The target is a DUF6673 domain-containing protein from Lachnospiraceae.

Target sequence: MSQYVLHGIDDVEVEVEIDMADYDFQVKYEKAFEQMQEEEKALQKTGKNSEITKGYCEMFNHLLDNILGEGVSEKLFGGKYNTLTTDRVYGEFLEICSTQVKSNNAERTKIVSKYRPNRAQRRAKK

Starting binder sequence: SSSEAYERVKELLDISRRNPKDSEEYKSALRQLRSVLRESGSLPLFFYVIFSYPNDDVVDVVIEPL

A model of the two together, with the target as the first chain:
């Protein structure tokens, strides 16, 4: 299952594809994260609050669009810049990724355990 | 500050990868990772951790409530 829903402003629902086990998805998030690291270095942390808020939100909007598809952040946020809303949506995205990682790891363990290889379980568990 | 946190996290994840999960080195690295994330925590840093080493213990450190 790789289809998920993110909840934007005003309970807008945006359908996205997330597949932490997929090569093409991994290339997308690796590249997007490298870009975000560079943007974070240049992020304004002092001065006018409006400029700080806009820069913060834009950095995350770029990450969302680069990983999940062009236009996703616009659908989620309606062109508004609000740090609380941005943090909430990113928390939801983080939780989906985390849950999928744990589910994928459990599925891999289940597949391996069909052959009952105690060595593999000992190494992974210990 | 953010660069420093990323370098520290990278180091702790490398220690976690190289050591058995039942070793003190592994357990200590996870405790320190938890501390770094709580002190320097940002959503990008949380994603960096999960994208870099997605095992169950590491995921738990990221989503664990403080």
């Amino acid at each position: 299952m790789s289809q998920y829903v993110l909840h934007g402003i005003d309970d807008v629902e945006v359908e996205v594809e997330i597949d932490m086990a997929d090569y093409d998805f991994q290339v997308k998030y690796e590249k997007a994260f490298e870009q975000m690291q560079e943007e974070e270095k240049a992020l304004q942390k002092t001065g006018k609050n409006s400029e700080i808020t806009k820069g913060y939100c834009e950095m995350f909007n770029h990450l969302l669009d680069n990983i999940l598809g062009e236009g996703v952040s616009e659908k989620l946020f309606g062109g508004k810049y609000n740090t609380l809303t941005t943090d909430r949506v990113y928390g939801e995205f983080l939780e989906i990724c985390s849950t999928q990682v744990k589910s994928n790891n459990a599925e891999r363990t289940k597949i391996v355990s069909k052959y009952r290889p105690n060595r593999a379980q000992r190494r992974a568990k210990k | 500050s953010s660069s420093e946190a990323y370098e520290r996290v990278k180091e702790l994840l490398d220690i976690s990868r190289r050591n058995p999960k039942d070793s003190e080195e592994y357990k200590s690295a996870l405790r320190q990772l938890r501390s770094v994330l709580r002190e320097s925590g940002s959503l990008p840093l949380f994603f960096y951790v999960i994208f870099s080493y997605p095992n169950d213990d590491v995921v738990d450190v990221v989503i664990e409530p403080l």

Every structure and change in binding described here is a computational prediction, not a measurement.

## Asn55Ser

Is Asn55Ser harmful or helpful to the complex? Neither: it is predicted to be roughly neutral. In this binder loop, asparagine and serine both just graze the target's Asn105. The starting design remains the baseline, the best design so far, on which each variant is built.

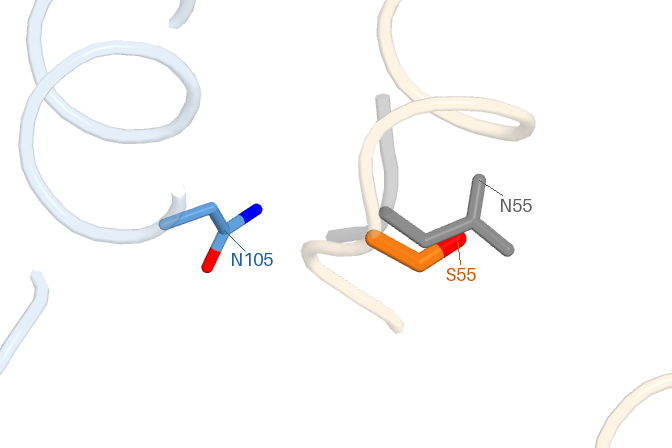
Asn55Ser beside target Asn105, with the old side chain gray, the new one orange and the target residue blue. Dashes in these pictures mark polar contacts in a single prediction; the text goes by what most predictions agree on, which may be fewer bonds.

## Ser2Thr and Asp22Leu

Should the variant with Ser2Thr and Asp22Leu keep, gain or lose binding? It is expected to keep it. In the binder's first helix, Ser2 brushes target Glu40, and threonine adds only a faint contact with target Lys45. Loop position 22 has no lasting target contact either way. Neither mutation is kept.

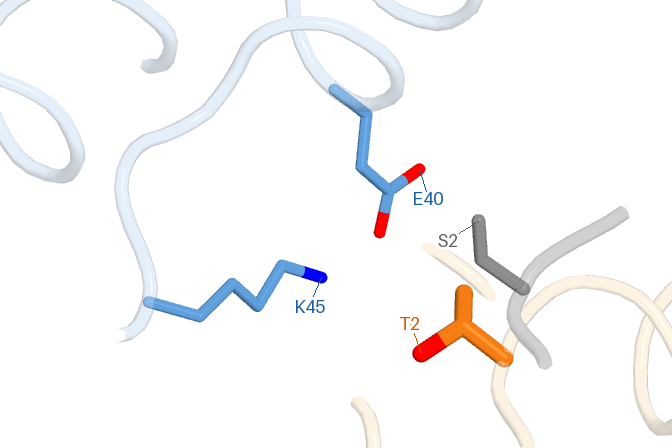
Ser2Thr with target Glu40 and Lys45.

## Phe46Ser

Is the Phe46Ser variant a tighter or looser binder than the baseline? Neither: predicted affinity is about the same. Phe46, in the binder's third helix, rests against target Leu94, which serine hardly reaches. The ring seems dispensable here, but the baseline stays.

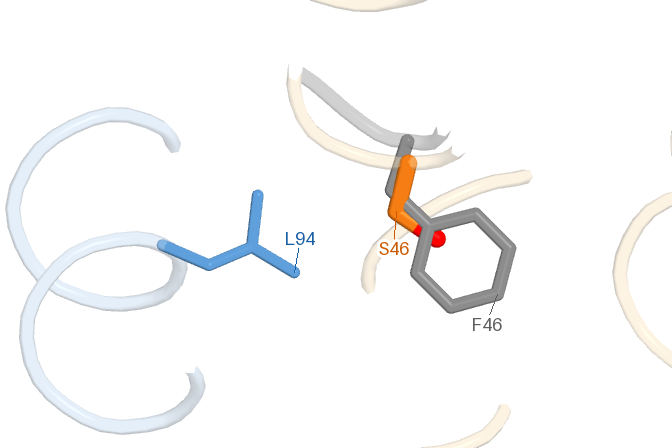
Phe46Ser with target Leu94.

## Val59Arg

How does Val59Arg fare against the target? It is predicted to fare worse. In the binder's fourth helix, Val59 nestles against target Ser98, Val101 and Lys102. A long, positive arginine may fit poorly beside that lysine, though the variant cannot be placed reliably enough to tell. Valine stays.

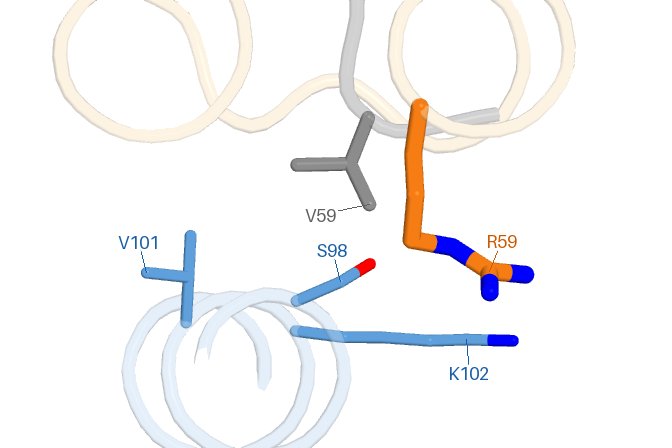
Val59Arg with target Ser98, Val101 and Lys102.

## Pro20Glu

Is Pro20Glu likely to harm binding? No, the prediction is neutral. Neither residue in this binder loop makes a persistent contact with the target, which probably explains why the added charge matters little. The baseline is unchanged.

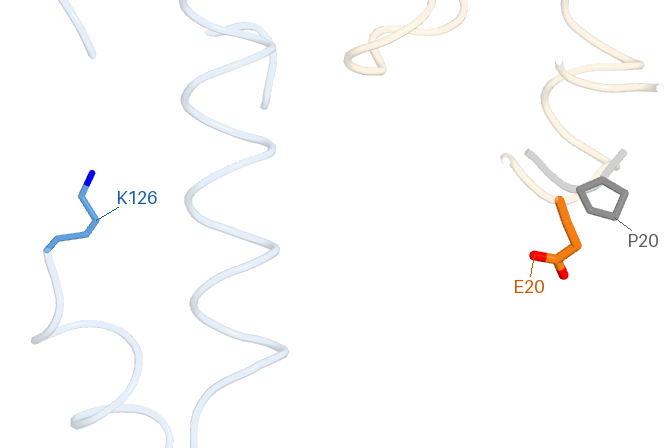
Pro20Glu with target Lys126.

## Phe47Gly

Does Phe47Gly hurt or help the complex? It helps greatly in the prediction. Phe47, in the binder's third helix, presses against target Tyr90, Phe93 and Leu94. Glycine only skims target Phe33, Tyr90 and Leu94, while binder Pro44 gains contact with target Glu40.

Glycine usually destabilizes a helix, and losing hydrophobic contact is usually costly. A plausible reading is that the ring crowds this spot, and removing it lets the helix seat better. This variant becomes the baseline.

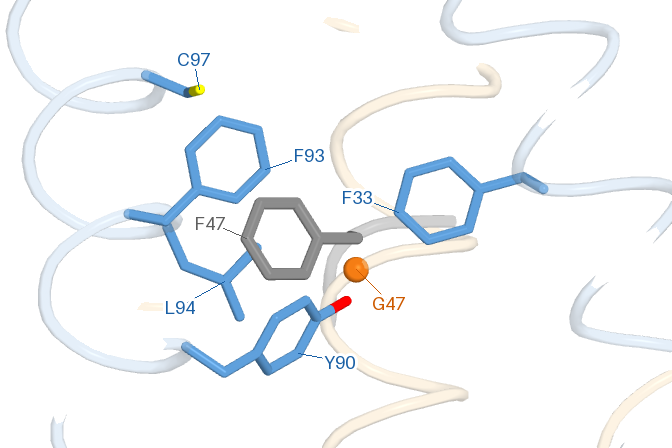
Phe47Gly with target Phe33, Tyr90, Phe93 and Leu94.

## Phe46Tyr and Phe51Tyr

Will Phe46Tyr with Phe51Tyr keep, gain or lose binding? A large loss is expected. On the binder's third helix, Phe46 now only grazes target Leu94, but Phe51 sits among target Met20, Tyr29, Phe33, Phe93 and Cys97. Burying a hydroxyl in that hydrophobic patch could be costly, but with paired mutations and no reliable pose, the cause is uncertain. Both are dropped.

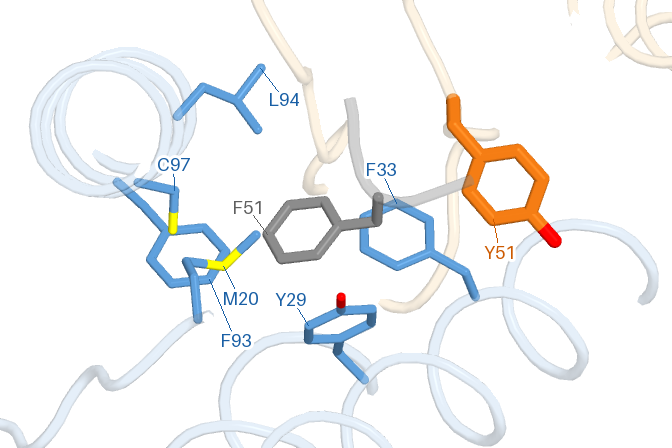
Phe51Tyr laid onto the earlier design's pose, with target Met20, Tyr29, Phe33, Phe93 and Cys97.

## Phe46Met and Tyr48Ile

Do Phe46Met and Tyr48Ile make a tighter or looser binder? A far looser one, as modelled. Both third-helix positions turn glancing contacts into firmer ones, Met46 with target Leu94 and Ile48 with target Phe33 and Gln37. The binder's backbone also gains hydrogen bonds to target Tyr29 and Tyr90.

However, binder Phe51 trades target Phe33 and Phe93 for Gln26, and binder Pro44 loses target Glu40. Those losses may outweigh the gains. Neither mutation can be blamed alone, and neither is kept.

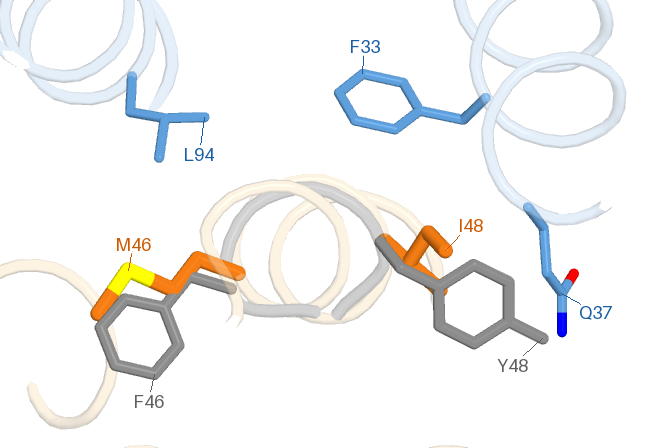
Tyr48Ile and Phe46Met with target Phe33, Gln37 and Leu94.

## Pro44Val and Pro54Asp

How does the variant with Pro44Val and Pro54Asp compare with the baseline? It is predicted to fare far worse. The binder's third-helix Pro44 fits against target Met36, Glu40 and Phe60, and its loop Pro54 against target Val101. Replacing prolines may disturb backbone shape as well as packing, but no dependable pose emerges to show which matters. Both prolines stay.

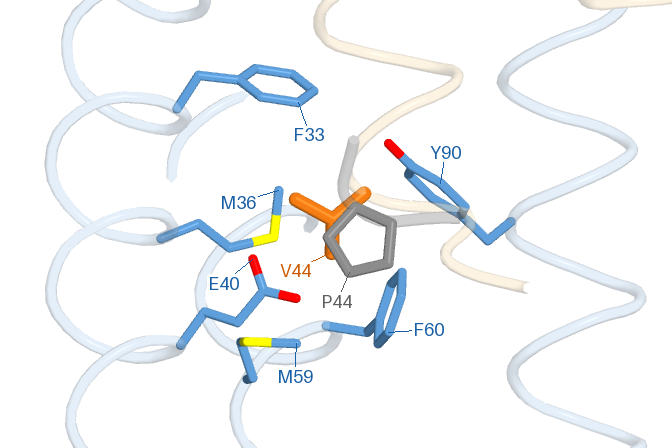
Pro44Val with target Met36, Glu40 and Phe60.

## Phe51Leu and Asn55Tyr

Are Phe51Leu and Asn55Tyr likely to harm binding? Yes, the predicted harm is large. Leucine may fit poorly in the hydrophobic patch that binder Phe51 occupies, or tyrosine may crowd the loop where Asn55 brushes target Val101 and Asn105. The variant's placement is too uncertain to decide, and both are discarded.

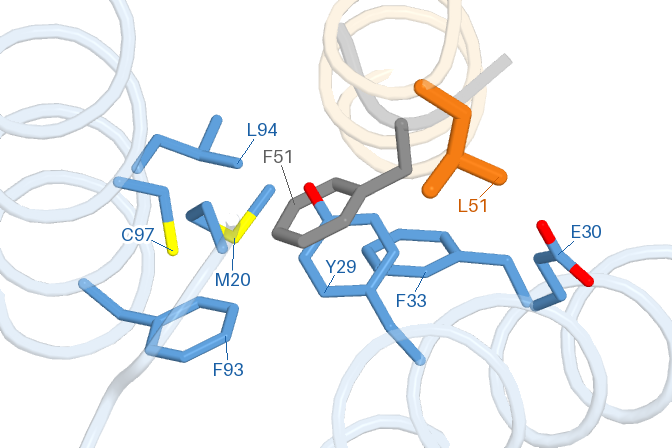
Phe51Leu with target Met20, Tyr29, Phe33, Phe93 and Cys97.

## Gly47Ser

Is Gly47Ser harmful or helpful? Harmful, according to the prediction. Serine meets target Phe33 and Tyr90 more fully than glycine and hydrogen-bonds to Tyr90. Other contacts appear too, but binder Pro44 loses target Glu40. Even a small side chain may keep the helix from settling, so glycine stays.

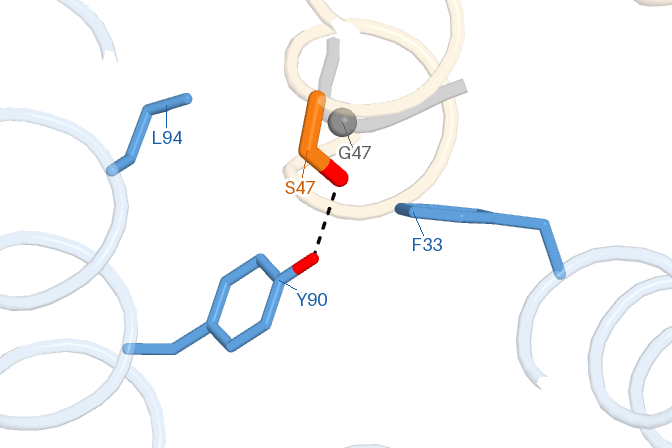
Gly47Ser with target Phe33, Tyr90 and Leu94.

## Ile63Met

Should Ile63Met keep, gain or lose binding? It is expected to gain. In the binder's fourth helix, isoleucine lies against target Ser98, while methionine also reaches target Leu94 and Glu95. Its longer, unbranched chain seems to cover this surface better, although binder Ile50 loses its hold on Leu94. Met63 joins the baseline.

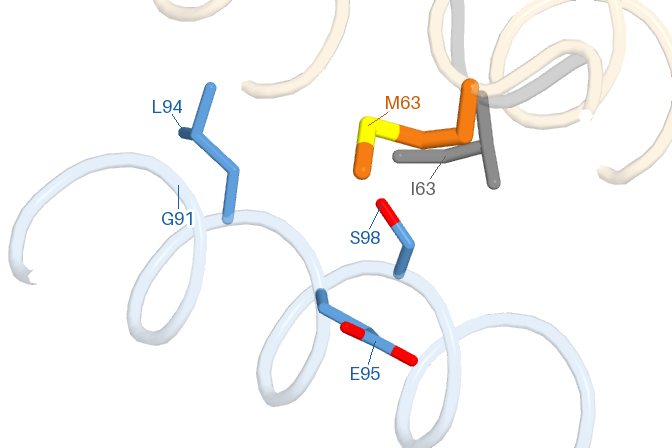
Ile63Met with target Leu94, Glu95 and Ser98.

## Gly47Phe

Is the Gly47Phe variant tighter or looser than the baseline? Its predicted binding is far looser. The restored ring contacts target Phe33, Tyr90, Phe93 and Leu94. Despite further gains elsewhere, binder Pro44 again loses target Glu40, and binder Phe51 loses target Phe93. This reversal supports the idea that bulk here displaces its neighbours. Glycine stays.

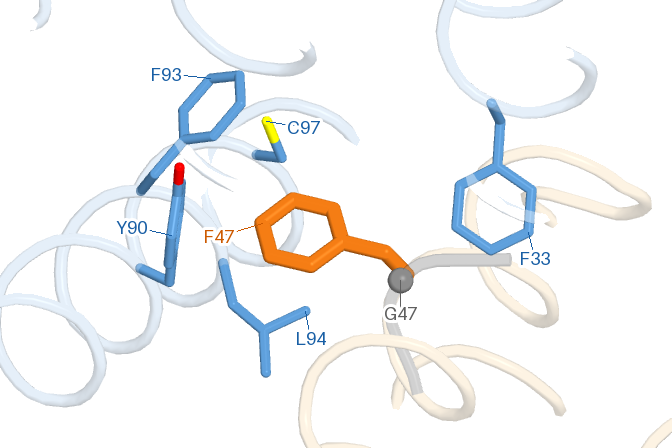
Gly47Phe with target Phe33, Tyr90, Phe93 and Leu94.

## Ile50Leu

How does Ile50Leu fare against the baseline? About equally, as computed. In the binder's third helix, isoleucine skims target Ser98, and leucine adds only light contact with target Leu94 and Cys97. A new backbone hydrogen bond from binder Leu43 to target Tyr90 brings no evident advantage, and the mutation is not kept.

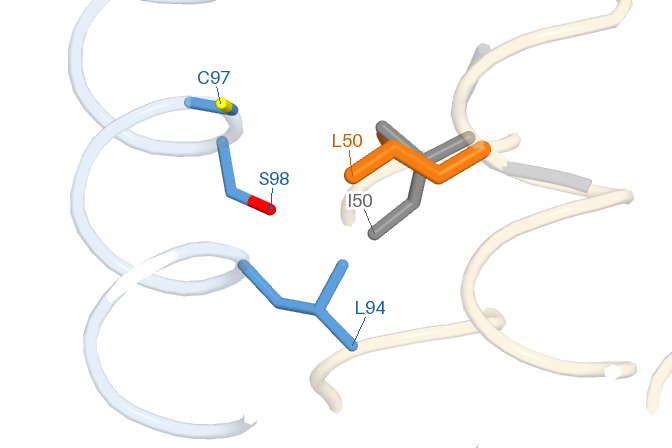
Ile50Leu with target Leu94, Cys97 and Ser98.

## Phe51Met

Is Phe51Met likely to harm binding? No, it is predicted to help. Methionine retains target Met20 and Tyr29 and exchanges Phe33, Phe93 and Cys97 for Gln26 and Glu30. Backbone hydrogen bonds appear between binder Leu43 and target Tyr90, and between binder Gly47 and target Tyr29 and Tyr90. A flexible side chain may let the helix approach those tyrosines more closely. Met51 is carried forward.

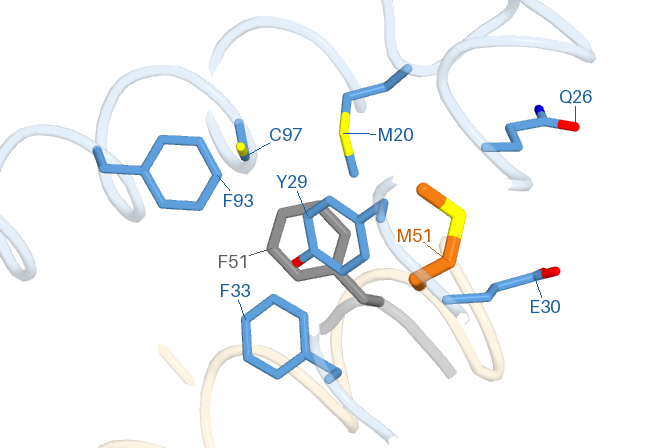
Phe51Met with target Met20, Gln26, Tyr29 and Glu30.

## Gly47Tyr and Met63Tyr

Do Gly47Tyr and Met63Tyr hurt or help the complex? They are predicted to hurt badly. Rings arrive where the binder's backbone bonds to target Tyr29 and Tyr90, and where its Met63 lies along target Leu94, Glu95 and Ser98. Crowding at 47 would match earlier variants, but there is no trustworthy pose, and Tyr63 may contribute. Both are dropped.

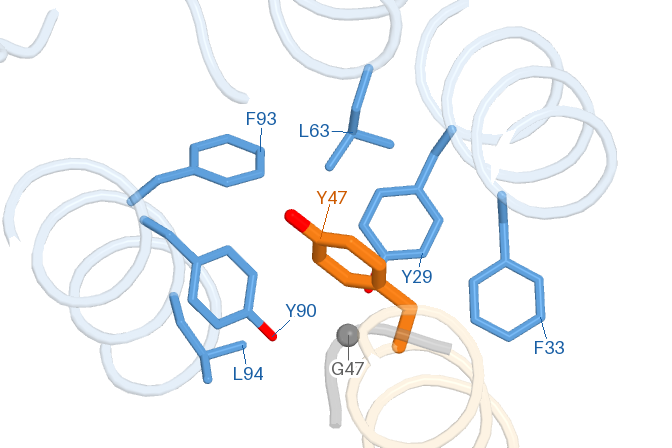
Gly47Tyr with target Tyr29, Phe33, Tyr90 and Phe93.

## Phe46Leu and Ile50Leu

Will Phe46Leu with Ile50Leu keep, gain or lose binding? A gain is expected. Leu46 settles against target Leu94, which phenylalanine only brushes, while position 50 shifts from Leu94 to target Cys97 and Ser98. Binder Tyr53 gains contact with target Met20 and Val101 and a hydrogen bond to Asn104. In exchange, binder Gly47 loses its bond to target Tyr90, and binder Met51 loses target Met20 and Gln26.

Ile50Leu alone is neutral on an earlier baseline, so the benefit could come from Leu46, the pairing or the presence of Met51. Both leucines are kept.

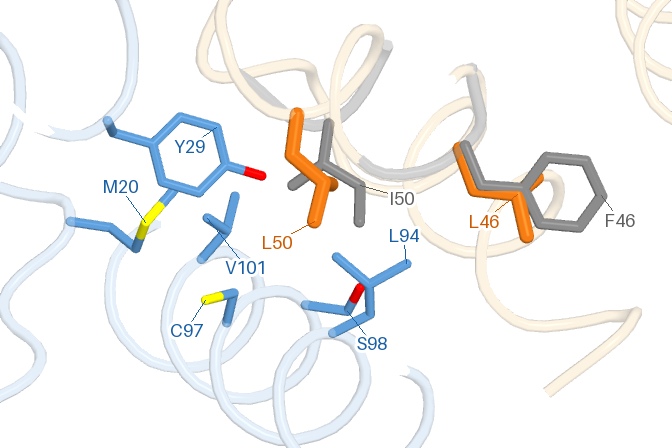
Ile50Leu and Phe46Leu with target Leu94, Cys97 and Ser98.

## What this target wants

The best design carries Phe46Leu, Phe47Gly, Ile50Leu, Phe51Met and Ile63Met, and is predicted to bind far better than the start.

Final binder sequence: SSSEAYERVKELLDISRRNPKDSEEYKSALRQLRSVLRESGSLPLLGYVLMSYPNDDVVDVVMEPL

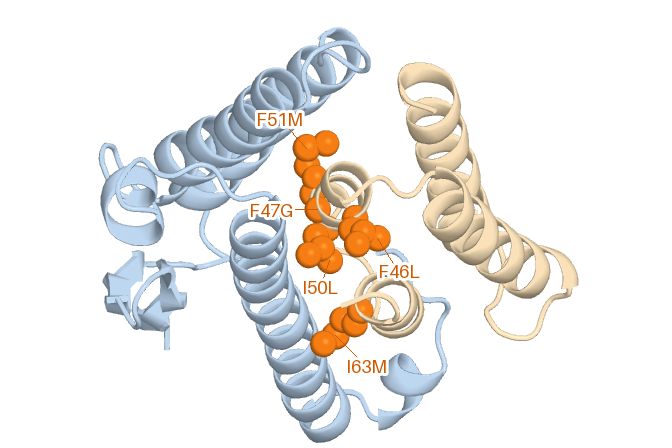
The final complex, with the target pale blue, the binder pale orange and side chains that differ from the start as orange spheres.

The predictions favor a third helix that lies close against the target's aromatic surface. The clearest preference is for glycine at binder position 47, whose backbone bonds to target Tyr29. Around it, they favor hydrophobic side chains without aromatic rings: methionine at 51 against target Tyr29 and Glu30, and leucines together at 46 and 50 against target Leu94, Cys97 and Ser98. Binder Leu43 and Pro44 extend the interface to target Tyr90, Met36 and Phe60.

On the binder's fourth helix, they favor compact valine at 59 and flexible methionine at 63. Polar contacts complete the modelled interface: binder Tyr6 and Ser42 hydrogen-bond to target Glu40, binder Tyr53 to target Asn104, and binder Asp56 and the Pro54 backbone to target Asn105. Binder Asp60 forms a salt bridge with target Lys102.

The predictions argue against adding a side chain at 47 or placing arginine at 59. Tyrosine or leucine at 51, isoleucine at 48, tyrosine at 63 and replacement of the interface prolines also warrant caution, though each appears only in a paired variant. Above all, this target seems to reward a well-seated helix more than extra side-chain contact.